# Mutating a minibinder against a SocA-like Panacea domain

The site on this target, an antitoxin SocA-like Panacea domain-containing protein, mixed aromatic rings, charged side chains and exposed backbone, much of it in loops. The problem for an 85-residue minibinder was to cover the greasy surfaces without stripping water from polar groups it could not pair. All structures and binding outcomes described here were computed rather than measured.

Target sequence: MTTITDVAAYILQNNGTMSTMKLEKLCFYSQAQSLSKRGVPLFDEDFQAWRNGPVSPALFNLHRHLFLIHAGELDQFLPDGTPRLTDEEKTIIDVVCGQLASKTGNQLSERTHAEAPWRDARAGLSPADPCNRTIGKDSIARFYTANPVVR

Starting binder sequence: GPTTVKLSDEEISKELERKLKIFLKALEELDLETFPSKIDVKLFVAINVLENVLSTEELSKLRPKSVELIRDPETGLVKEIILFP

Every mutation was made in the binder, on the running best.

## The first helix and the loops

Design 1 combined E15H, K19Y and R63W. Binder Glu15 had grazed target Asn106, Lys19 had rested on that residue and formed a salt bridge with target Glu110, and Arg63 had hydrogen-bonded to target His70. Carrying these mutations, the binder was predicted to be greatly impaired relative to the start. It had no reliable pose, perhaps because polar pairings were lost, though no single mutation could be blamed.

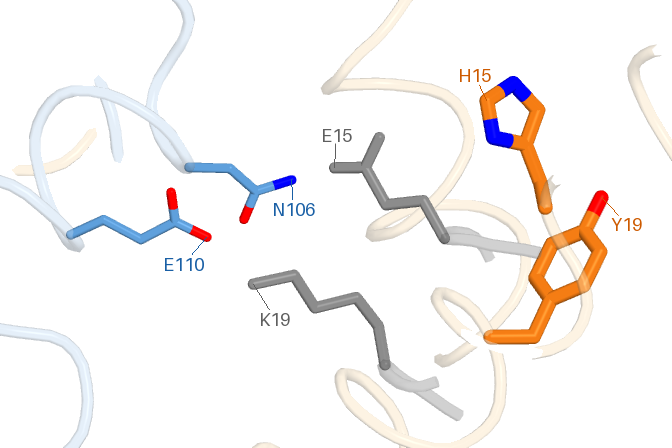
K19Y and E15H overlaid on the earlier pose near target Asn106 and Glu110, with old side chains gray, new ones orange and target residues blue. Each close-up shows one of several predicted models, with close polar atoms joined by dashes; the text goes by what most predictions agree on, which may be fewer bonds.

Design 2 paired T34F with L43W. Binder Thr34 had sat against target Trp50 and Phe60, and Leu43, in the second helix, against target Phe67. Against the running best, the pair lost heavily on predicted binding. No dependable complex emerged, and either larger ring may have crowded the target's aromatics.

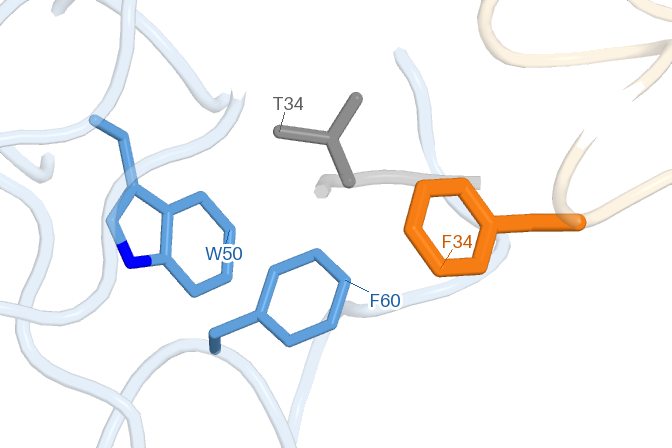
T34F overlaid on the earlier pose beside target Trp50 and Phe60.

Design 3 carried A26L, F35P and P36L. Binder Ala26 had touched target Arg51 and Phe35 target Phe67, while Pro36 had no lasting partner. Following these mutations, the binder was expected to bind far less tightly. Its placement was uncertain; moving a proline could have reshaped the loop, or leucine could have been too bulky at position 26.

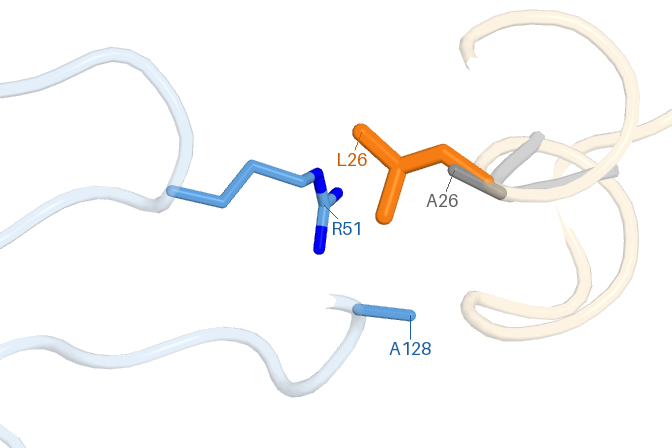
A26L overlaid on the earlier pose near target Arg51 and Ala128.

Design 4 changed that loop proline alone, with P36Y. All told, the variant was modelled to bind much more weakly, with no settled pose. Since the proline had made no steady target contact, its ring may have mattered by restraining the loop in this sequence.

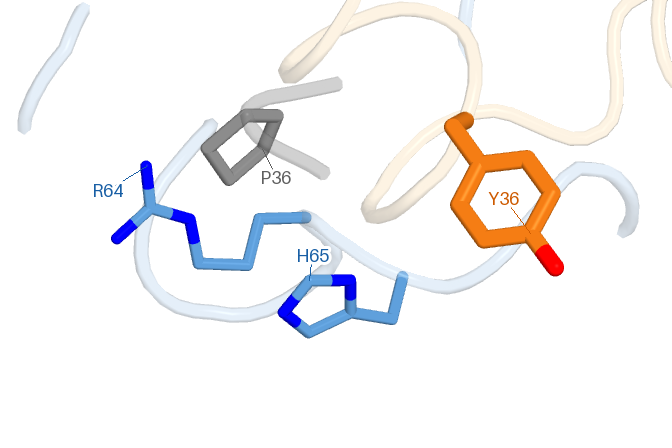
P36Y overlaid on the earlier pose near target Arg64 and His65.

Design 5 joined A26L to E33V. Binder Ala26 had lain against target Arg51, while Glu33 had touched target Trp50 and hydrogen-bonded to the backbone of target Cys131. Relative to the running best, the design was predicted to bind far worse. No pose was convincing. Valine's side chain could not have kept that hydrogen bond, but A26L remained a suspect too.

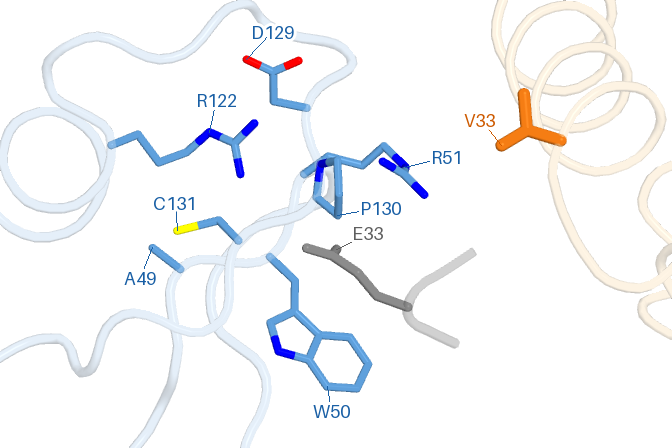
E33V overlaid on the earlier pose among target Trp50, Arg51, Pro130 and Cys131.

Design 6 made T34M and R63K, replacing the threonine beside target Trp50 and Phe60 and the arginine bonded to target His70. The prediction was severely impaired binding, without a clear pose. Methionine may have been too long, or lysine a poor substitute for arginine's flat hydrogen-bonding group.

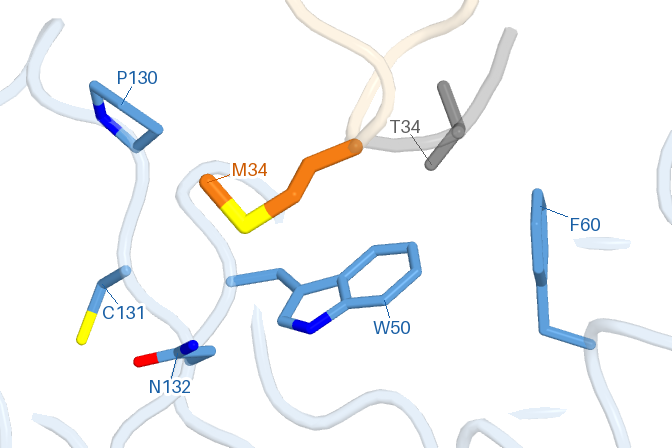
T34M overlaid on the earlier pose near target Trp50 and Phe60.

Design 7 combined F23D and L62Y. Binder Phe23 had leaned on target Asn52, and the backbone of Leu62 had hydrogen-bonded to target His70. With both mutations, the binder was computed to be much impaired and could not be placed reliably. Lost packing at position 23 or added bulk at 62 could have been responsible.

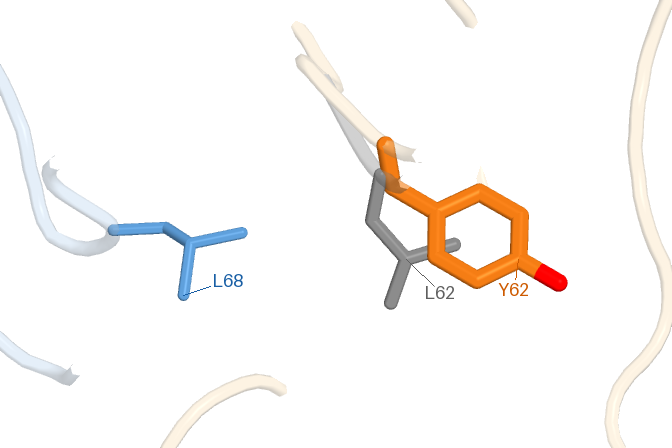
L62Y beside target Leu68.

Design 8 introduced D31K in the loop after the first helix, where binder Asp31 had bonded to target Arg51 through its backbone. Against the running best, D31K won on computed binding by a wide margin, and it was carried forward. Lys31 kept the backbone bond, formed a salt bridge with target Asp129 and lay against target Pro130. Elsewhere, binder Asn52 gained contact with target Thr104. The charge reversal plausibly turned repulsion from the target aspartate into attraction.

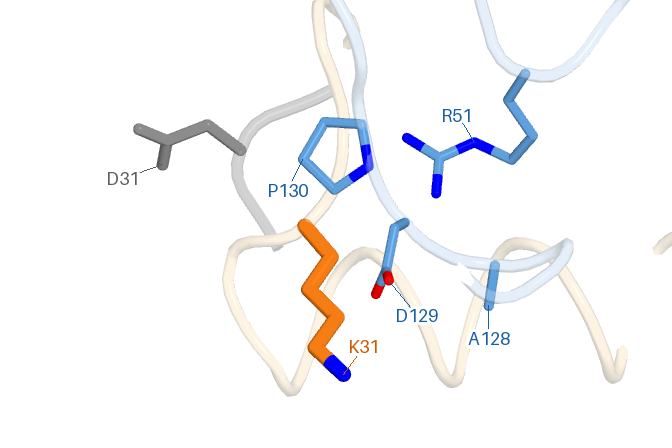
D31K with target Arg51, Ala128, Asp129 and Pro130.

## The second helix and its flanking contacts

Design 9 made D40N in the second helix, where binder Asp40 had rested against target Phe67. After this mutation, the binder was expected to hold the target far less tightly. Asn40 only skimmed the ring, and binder Asn52 lost target Thr104. Aspartate's charge may have stabilized the start of the helix, but the contacts alone hardly explained so large an effect.

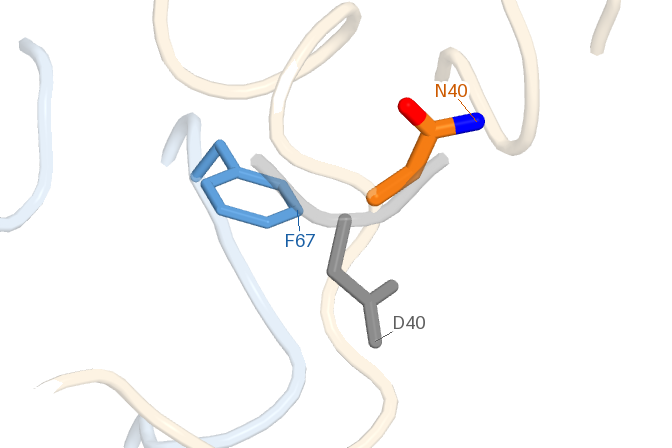
D40N beside target Phe67.

Design 10 paired F23E with P36Y. Binder Phe23 had by now been touching target Arg51 and Asn52, while Pro36 still lacked a steady partner. Overall, the variant was predicted to bind much more strongly and became the running best. Glu23 formed a salt bridge with target Arg51 and a hydrogen bond with target Asn52, whereas Tyr36 merely brushed target Phe60 and Arg64. Binder Lys19 gained packing against target Asn106, but Lys31 and Glu33 lost bonds to target Arg51, and Thr34 left target Trp50. The contacts and the earlier P36Y result pointed toward Glu23, although F23E was never tested alone and the background now included Lys31.

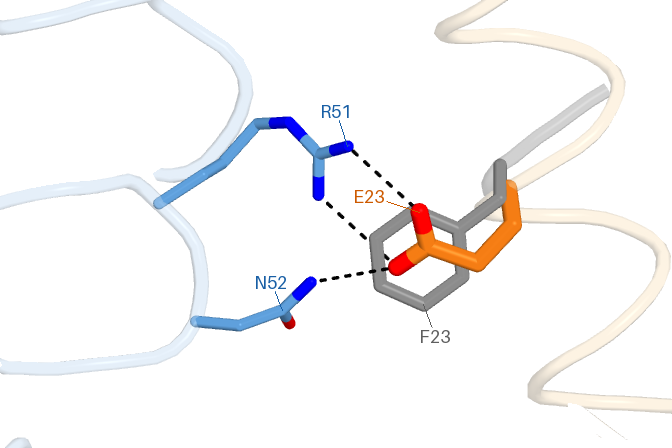
F23E with target Arg51 and Asn52.

Design 11 carried E23K and L43N, altering the glutamate paired with target Arg51 and Asn52 and the leucine on target Phe67. Compared with the running best, it was computed to bind far worse, and no trustworthy pose remained. Lysine would have faced a like charge, and asparagine would have covered the ring poorly; either could have sufficed.

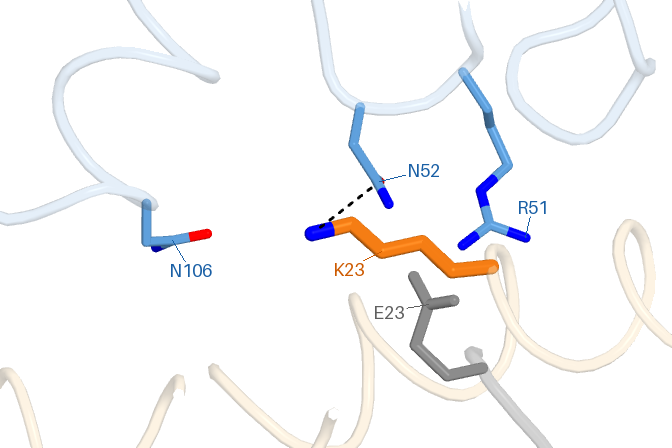
E23K near target Arg51, Asn52 and Asn106.

Design 12 made I47R, where binder Ile47 had nestled among target Ser19, Phe67 and Leu68. Modelling gave sharply impaired binding and no definite pose. A long, charged side chain probably could not occupy this largely hydrophobic spot.

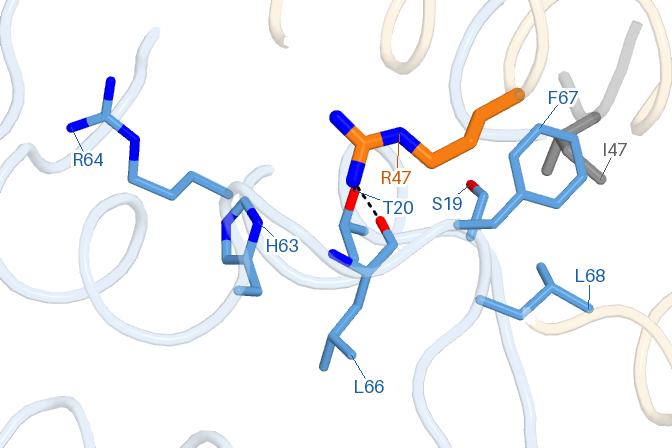
I47R among target Ser19, Phe67 and Leu68.

Design 13 combined L30M and V49Y. Binder Leu30 had lain on target Pro130, and Val49 had just reached target Asn106. Carrying the pair, the binder was greatly impaired in predicted binding. Met30 kept the proline contact, but Tyr49 found no regular partner. Binder Arg18, Lys19 and Asn52 lost contacts with target Glu110, Asn106 and Thr104, respectively, suggesting that added bulk had shifted the helices, though neither mutation was isolated.

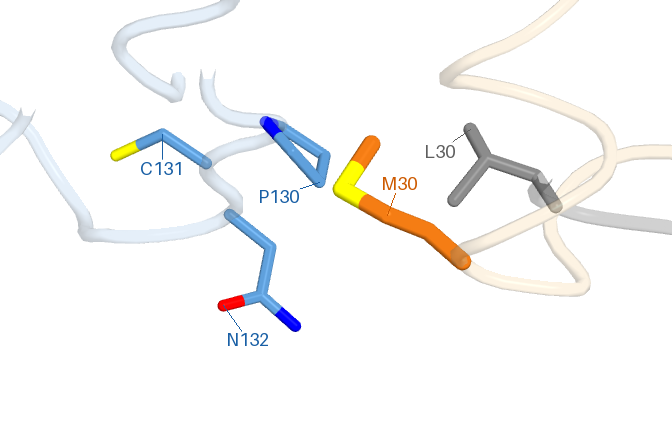
L30M near target Pro130, Cys131 and Asn132, with the old binder overlaid on the new pose.

Design 14 made E51D. Binder Glu51 had hydrogen-bonded to the backbones of target Ser19 and Gly105 and to that serine's side chain, while touching target Lys22 and Thr104. Against the running best, E51D lost badly on modelled binding, leaving no credible pose. The charge was unchanged, so the shorter side chain probably could not span those partners.

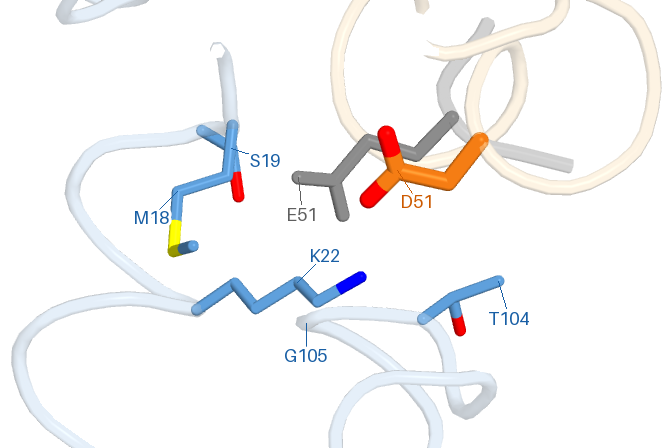
E51D with target Ser19, Lys22, Thr104 and Gly105.

Design 15 brought together E23R, E51A and R63V. Binder Glu23 had bonded to target Arg51 and Asn52, Glu51 to target Ser19 and Gly105, and Arg63 to target His70. Following these mutations, far looser binding was expected, and the pose was unresolved. Disrupting several polar anchors at once was the likely cause, with their shares unknown.

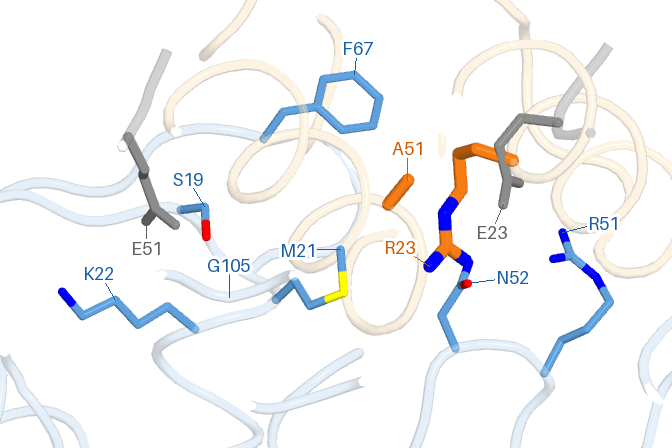
E51A and E23R overlaid on the earlier pose near target Ser19, Gly105, Arg51 and Asn52.

## Around target Phe67

Design 16 made D40Q, replacing the binder aspartate that lay against target Phe67. On balance, the variant was modelled to bind more weakly. Gln40 still touched the ring, so the contacts did not explain the decline, although losing the charge may have mattered, as with D40N.

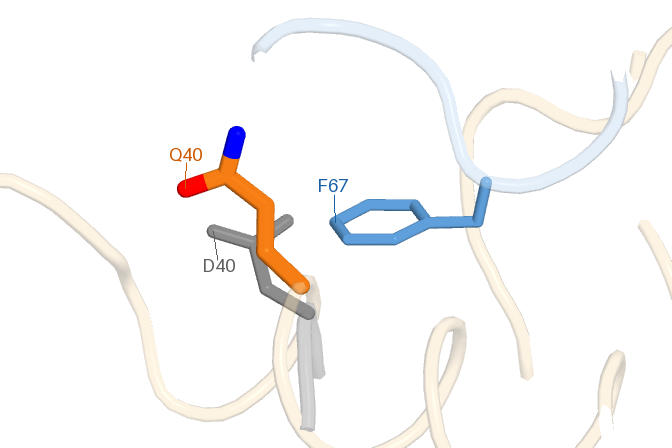
D40Q beside target Phe67.

Design 17 combined L30G, F35P and D40Q. Binder Leu30 had touched target Pro130 and Asp40 target Phe67, while Phe35 no longer had a consistent partner. Relative to the running best, this design was predicted to bind better, and all three mutations were kept. Gly30 gave up its contact, Pro35 grazed target Arg64, and Gln40 stayed on target Phe67. Binder Thr34 regained target Trp50, while Tyr36 settled against target Phe60 and hydrogen-bonded to the backbone of target Arg64. Since D40Q alone had been unfavorable, the flexible glycine, the rigid proline or both may have repositioned the loop.

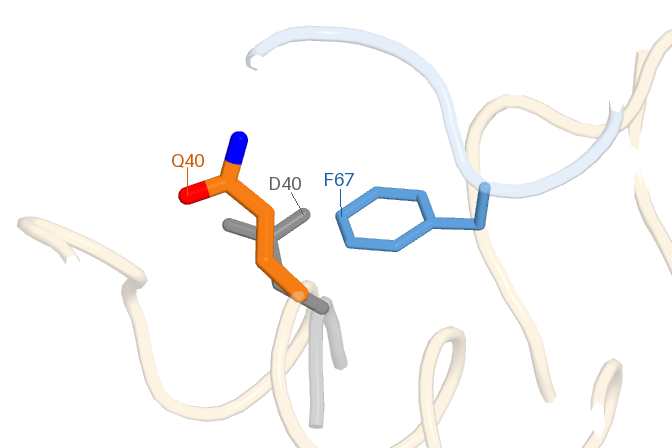
D40Q with target Phe67.

## What the target wanted

Design 17 was the overall best, with a confidently modelled interface and far better predicted binding than the start. It carried F23E, L30G, D31K, F35P, P36Y and D40Q.

Final binder sequence: GPTTVKLSDEEISKELERKLKIELKALEEGKLETPYSKIQVKLFVAINVLENVLSTEELSKLRPKSVELIRDPETGLVKEIILFP

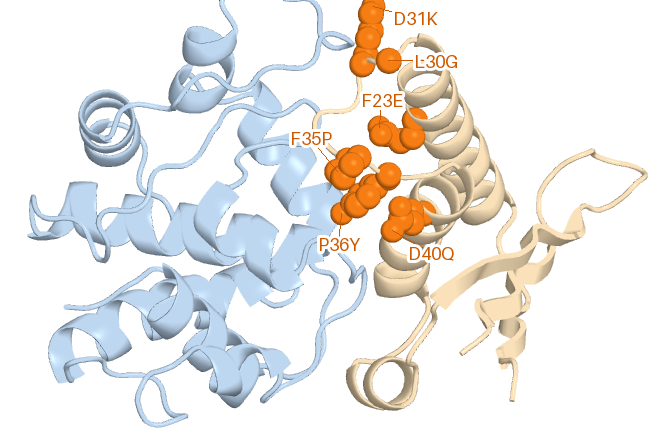
The final complex, with the target pale blue, the binder pale orange and side chains differing from the start as orange spheres.

The predictions favored a second helix that covered target Phe67 with hydrophobic side chains, here binder Leu43, Phe44 and Ile47. Beside them, binder Asn48 and a full-length glutamate at position 51 hydrogen-bonded around target Ser19. Arginine at 47 and aspartate at 51 were each strongly disfavored.

Around that core, the predictions favored complementary charges: binder Lys31 for target Asp129 and, less directly tested, Glu23 for target Arg51. The best design also paired binder Arg18 and Lys19 with target Glu110, and Arg63 with target His70. Variants with a positive charge at 23 or a bulky residue at 34 fared poorly, though always alongside other mutations.

In the loop, the favored arrangement set binder Glu33, Thr34 and Tyr36 against the patch formed by target Trp50 and Phe60. Tyrosine at 36 and an amide at 40 were changes to avoid in isolation, since P36Y and D40Q each weakened predicted binding alone and entered the best design only in combination.